Shaping a minibinder against a cation transport ATPase

An arginine on one of the target's helices sits among three leucines of the starting binder, its long side chain offering both a greasy stem and a charged tip. The target is a cation transport ATPase from Spirochaetaceae, possibly a single domain of it, and the binder has 86 residues. Every structure and outcome here is a prediction, and none rests on measurement.

Target: MNNERTTAILDVDGATCTSCVYTIEHVGKRIKGVNDVYVDRASHQIQLDYDGNPDTVEKLITVVQRIGYNARLQQ

Starting binder: DNNPSSLPSAVEDFIMMLIIYGLLILLDLEDDDSARARRIKRKILREIRRLVRLARKIETATLKEAKRIKKEAERILRRIIRIINN

This is the structural model for those sequences.
Amino acid sequence: MNNERTTAILDVDGATCTSCVYTIEHVGKRIKGVNDVYVDRASHQIQLDYDGNPDTVEKLITVVQRIGYNARLQQ
Amino acid sequence: DNNPSSLPSAVEDFIMMLIIYGLLILLDLEDDDSARARRIKRKILREIRRLVRLARKIETATLKEAKRIKKEAERILRRIIRIINN
């Protein structure tokens, strides 16, 4: 019924460029079910605030893969 | 990067905008399973991967290399426009 706010952390393989960080955050926020996306370059992690739907996580992983990086859900 | 108005920095911003443009096209077509939409998504993804390679190259590019990369990014933009209008 109500949308829940859930936080997930994704690990990213490889060093992201400045353009890639901005792209992931900007495009990621356009994904249905995403509330916010933050890329931490120092830890190579993406912090995802979303609706808790596993499909939402899969869509973000796909965006990251489309620009040439691998991302996987931590946990 | 202490010179944000330099040619390499401007080319990097241009490439970033093109990558975002391509990804937004893919998001807009996400639920369209028509043959036309599938062809567009496949072709746009190929162009995005080329743009990401250019984004990595521009980070260490000389002025001469940046001019070449700019031309290649402009060709990619023209292809993206042709892809979505076909």

That arginine is target R66. Binder helix 1 lies across the site, from target S19 and Y22 to R30 and K59, while helix 2 meets target R66 and I67. Every swap is in the binder, and each design is compared with the current lead, initially the starting binder.

The first design is R49->Q + R56->D, on helix 2. R49 grazes target R66, and R56 brushes target I67, G68 and Y69. The pair is predicted to bind more weakly. Neither replacement keeps a steady contact. Lost reach or lost positive charge may matter, but the two swaps cannot be separated.

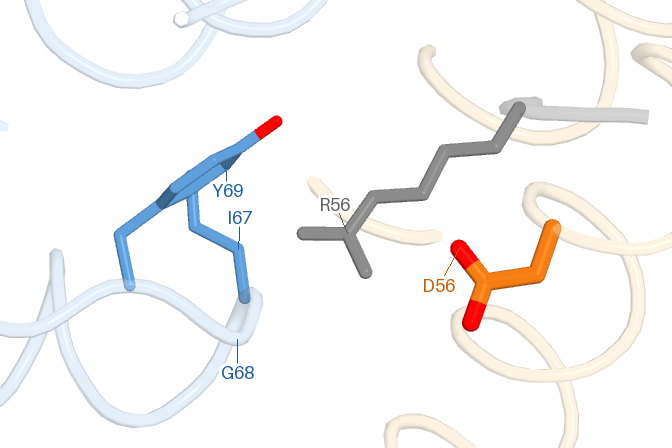
R56->D near target I67, G68 and Y69, with the old side chain gray, the new one orange and target residues blue. Here and below, any dashes link polar atoms that lie close in one sampled model; only those that persist from model to model count as bonds in the text.

V52->A trims a helix 2 valine resting against target I67. This is expected to hurt. Alanine makes no lasting contact, probably because its lone methyl cannot reach the isoleucine.

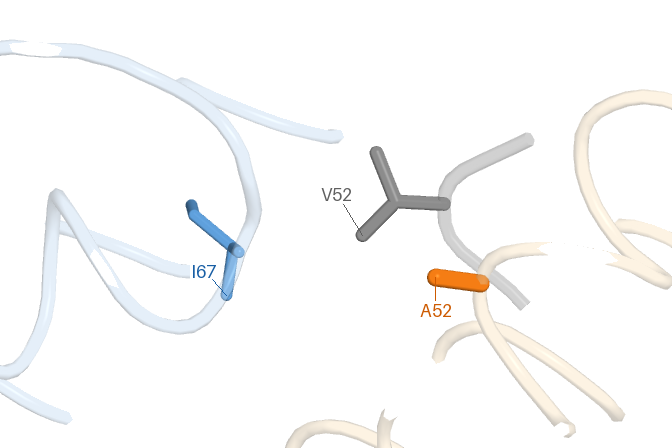
V52->A beside target I67.

R49->K returns to the arginine grazing target R66. Predicted binding is essentially unchanged, and the lead stays. Lysine keeps the charge but loses the touch, suggesting that this contact is worth little.

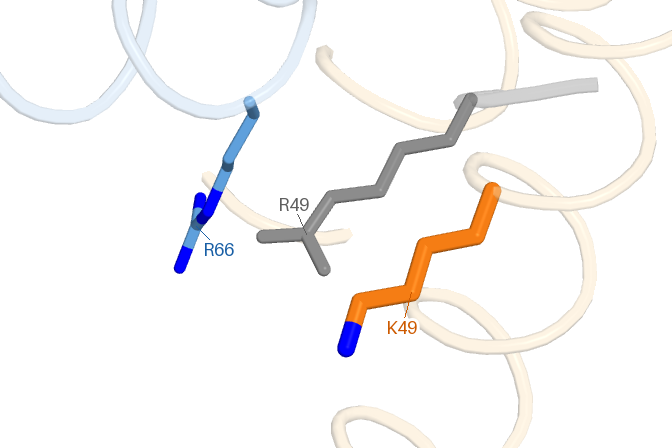
R49->K near target R66.

I19->Y alters a helix 1 residue in faint contact with target T23 and I67. The design is predicted to bind much more weakly. No reliable arrangement of the complex emerges, so it is only a guess that the ring is too large for the space.

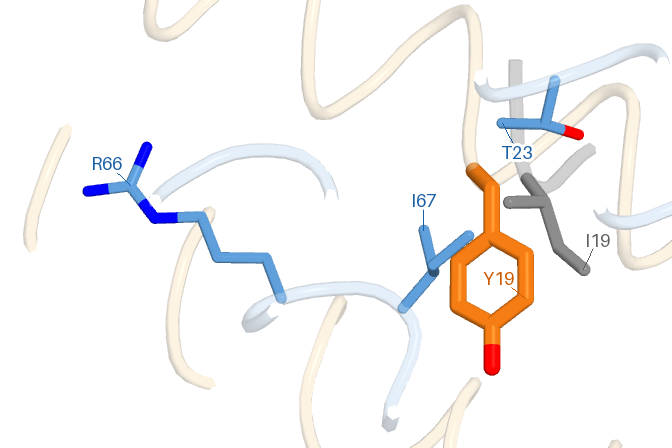
I19->Y with target T23, R66 and I67.

I20->M changes the next residue, which lies against target Y22, T23 and V27. The swap is expected to help, and it becomes the current lead. Methionine keeps Y22 and T23 but lets go of V27. Elsewhere, binder D13 gains a hydrogen bond to target S19 and binder D31 a salt bridge to target K32, while binder E30 loses its packing against target K59. A flexible, unbranched side chain may let the helix settle better at both ends.

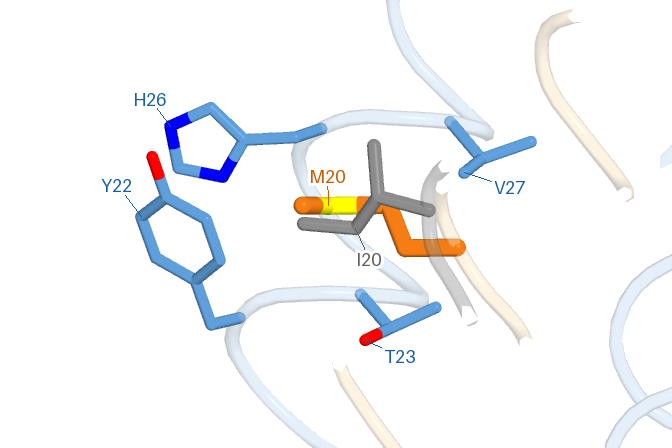
I20->M among target Y22, T23, H26 and V27.

L45->N puts a polar group where a helix 2 leucine leans on target R66. Weaker binding is predicted. Asparagine hydrogen-bonds to R66, and binder E30 regains its packing with target K59, but these apparently do not repay the lost nonpolar contact. An exposed hydrogen bond often earns little, since water offers the same.

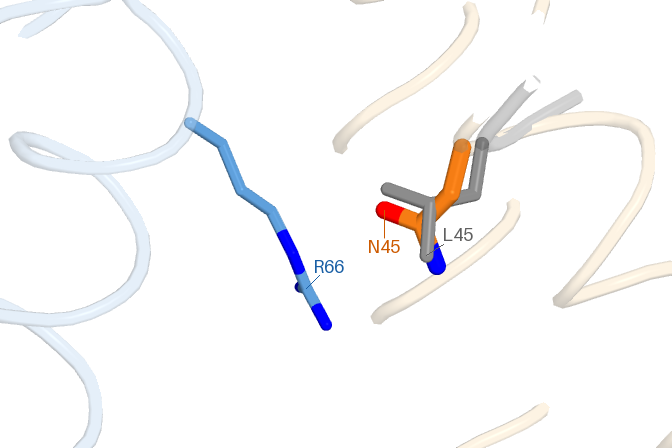
L45->N beside target R66.

L26->F enlarges a helix 1 leucine that also touches target R66. It is expected to hurt badly. The ring still meets R66, but the salt bridge from binder D31 to target K32 disappears. Perhaps the extra bulk nudges the end of the helix out of place.

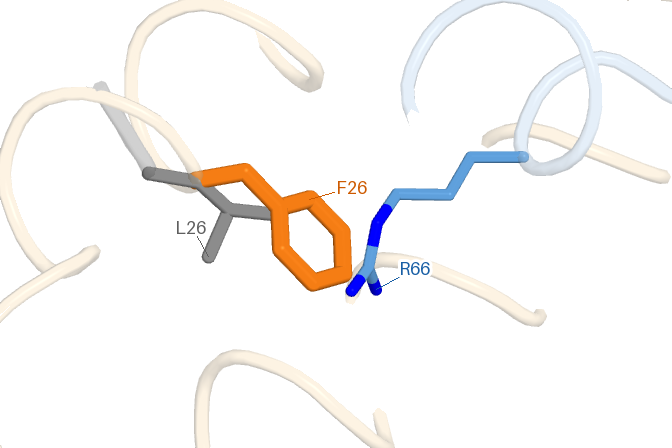
L26->F beside target R66.

D31->Q neutralizes the loop aspartate paired with target K32. This design is predicted to bind far more weakly. Glutamine finds no steady partner and the binder shifts: its M16, I19 and I48 gain contacts, but it loses those from D13 to target S19, M16 to target C20 and L27 to target R30. The charge pair likely helps fix the binder's position.

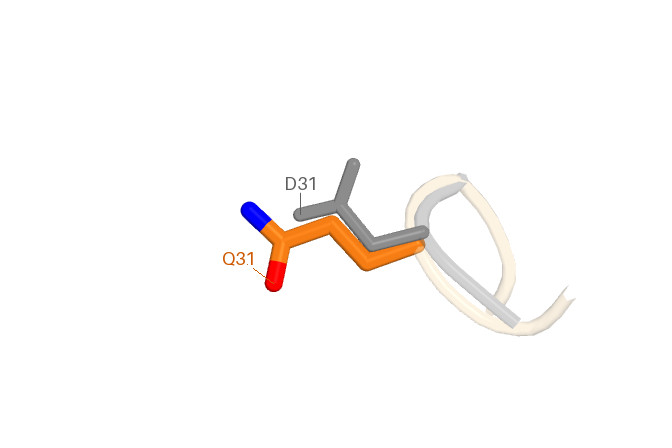
D31->Q, with the old binder laid onto the new pose and no target residue close enough to draw.

L23->E places an acid mid-helix 1, where leucine touches target V27, R66 and I67. The prediction is weaker binding. Glutamate keeps V27 and forms a salt bridge with R66, but loses I67. Stripping water from a charge in this greasy spot probably costs more than the bridge returns.

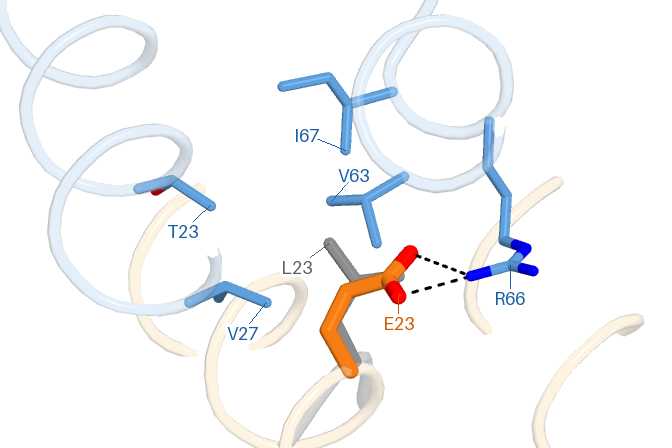
L23->E among target T23, V27, V63, R66 and I67.

L26->I + L27->F changes two neighbors, the first against target R66 and the second against target V27, R30 and I31. Together they are expected to hurt greatly. Isoleucine keeps R66, while phenylalanine keeps V27 and trades R30 and I31 for target V63. The binder shifts much as it does with D31->Q. The ring may force that move, though the branched isoleucine could contribute.

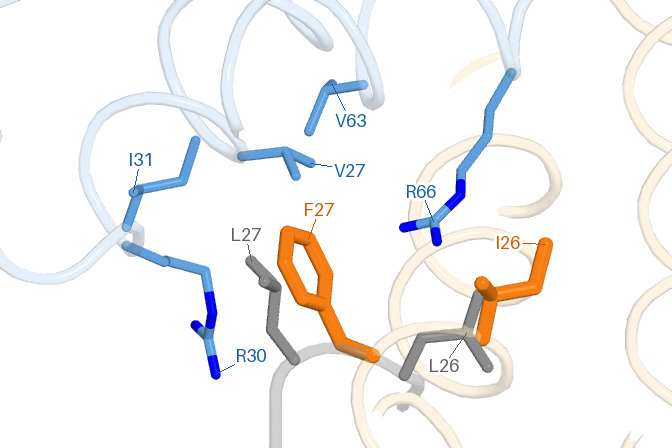
L26->I + L27->F with target V27, R30, I31, V63 and R66.

M16->L replaces a helix 1 methionine that touches target S19 and C20 in the current lead. Binding is predicted to be much weaker. Leucine holds only S19, and binder D13 loses its hydrogen bond there, although binder M20 gains target V27. Methionine's slender reach seems to matter beyond simple greasiness.

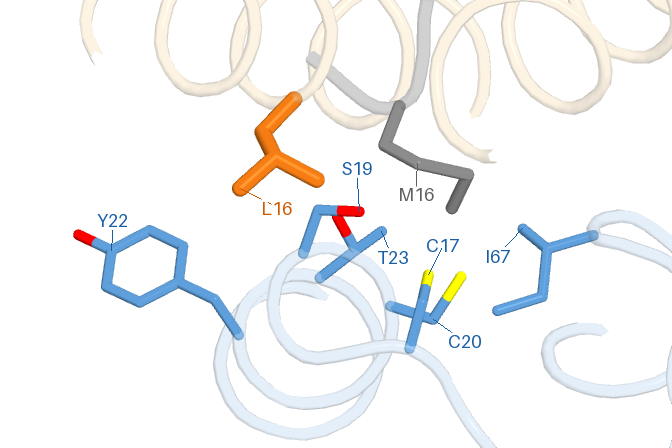
M16->L with target C17, S19, C20, Y22, T23 and I67.

A55->R lengthens a helix 2 residue that has no steady target contact. The design is predicted to bind more tightly and takes over as the current lead. Arginine lies against target C20 and Y69, and hydrogen-bonds to Y69 and the backbone of target I67. Binder M16 gains target T23, while the bond from binder D13 to target S19 goes. The gain plausibly comes from reaching unused polar groups without giving up an existing contact at this position.

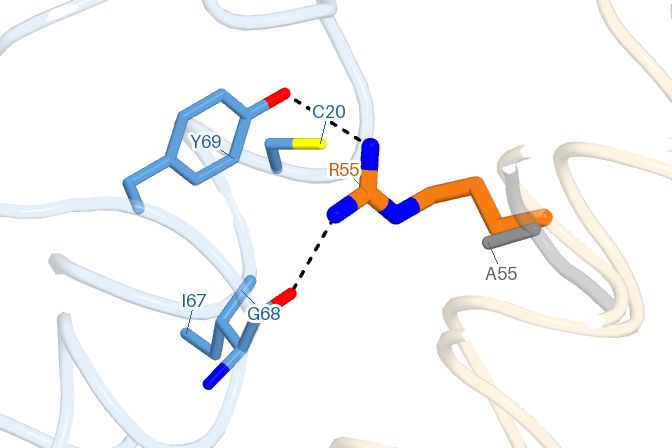
A55->R with target C20, I67, G68 and Y69.

L24->A + L27->Y alters two helix 1 leucines: L24 touches target V27 and R30, and L27 touches target R30 and I31. Much weaker binding is predicted, and the binder finds no dependable placement. Lost packing at 24, crowding at 27, or both could be responsible.

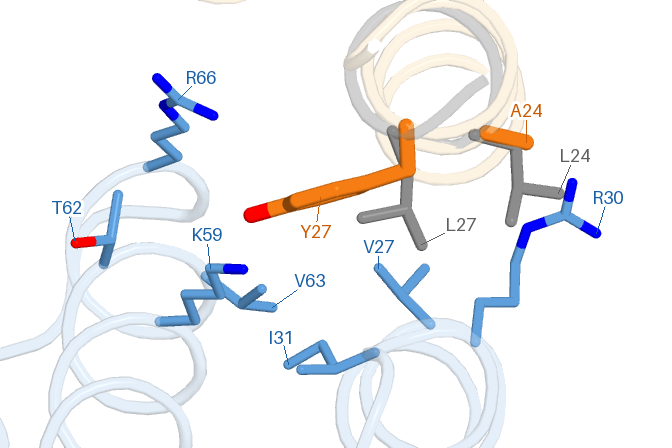
L24->A + L27->Y with target residues including V27, R30, I31 and V63.

E30->K reverses the charge of a helix 1 glutamate that lies against target K59 and forms a salt bridge with it. This is expected to hurt severely. The new lysine makes no steady contact, likely because an attraction has become a repulsion.

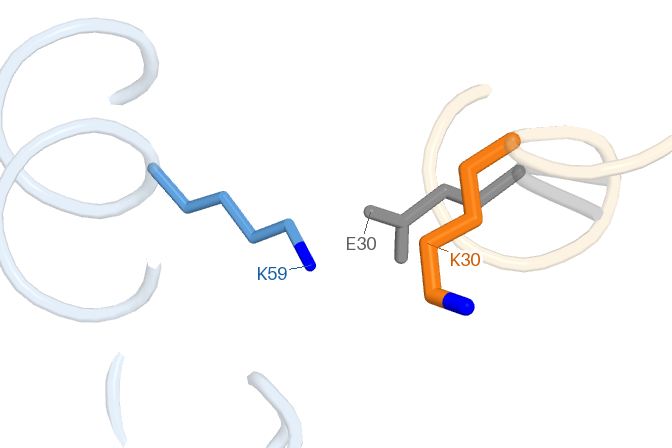
E30->K near target K59.

E12->R + I58->L combines a helix 1 glutamate that skims target C17 and S19 with a helix 2 isoleucine lacking steady target contact. The pair is predicted to bind more tightly and becomes the current lead. R12 settles against C17, while L58 still has no stable partner on the target. Binder D13 recovers its bond to target S19, binder I19 meets target I67, and binder D28 forms a salt bridge with target R30, though binder R55 leaves target C20. Arginine's reach is a tempting explanation, but leucine could act through the binder's own packing.

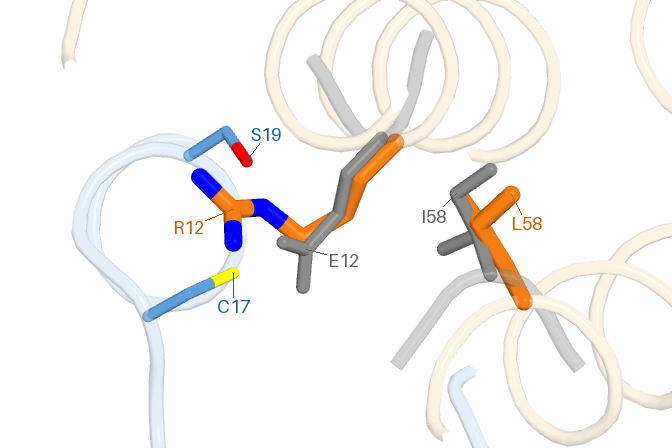
E12->R + I58->L with target C17 and S19.

L27->R + V52->Y replaces the leucine against target R30 and I31 and the valine against target I67 and G68. The predicted binding is far weaker, with no trustworthy pose to inspect. Arginine could repel target R30 and tyrosine could crowd I67, but neither is tested alone.

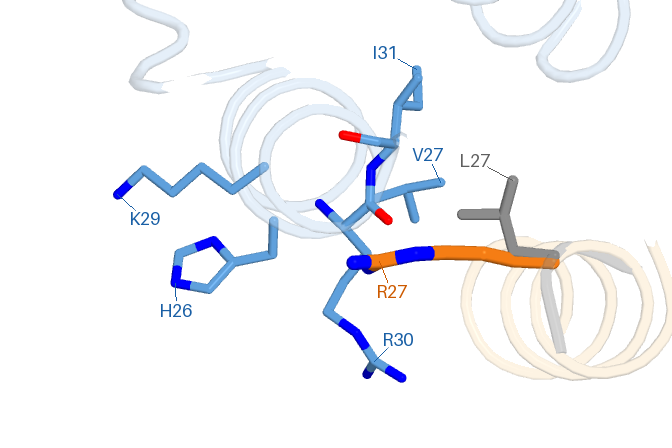
L27->R, with the variant laid onto the earlier design's pose, near target H26, V27, K29, R30 and I31.

The best design overall carries I20->M, A55->R and E12->R + I58->L. It is predicted to bind far more tightly than the starting binder, with a confidently modelled interface.

Final binder: DNNPSSLPSAVRDFIMMLIMYGLLILLDLEDDDSARARRIKRKILREIRRLVRLRRKLETATLKEAKRIKKEAERILRRIIRIINN

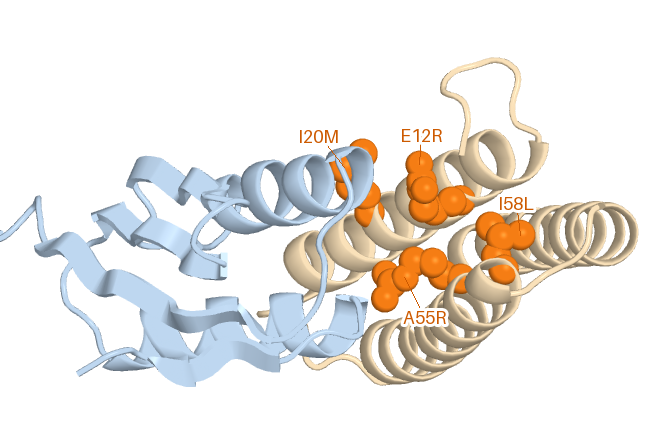
The whole final complex, with the target pale blue, the binder pale orange and side chains that differ from the start as orange spheres.

The predictions favor a nonpolar center of moderate-sized side chains. Binder L23, L26 and L45 surround target R66, L24 and L27 cover the stretch of target V27, R30 and I31, and V52 reaches target I67. Methionine is preferred over leucine at binder position 16 and over isoleucine at 20, along target S19, C20, Y22 and T23.

At the rim, they favor acids at binder 30 and 31, facing target K59 and K32, and arginine at 55, reaching target Y69 and the I67 backbone. R12 with L58 is supported only as a pair, and position 49 tolerates lysine. They disfavor shrinking V52, removing either of those acids, and trading L23 or L45 for a polar group, even one that bonds to R66. Every design with an added aromatic ring, at binder 19, 26, 27 or 52, is predicted to bind much more weakly, although only those at 19 and 26 are tested alone.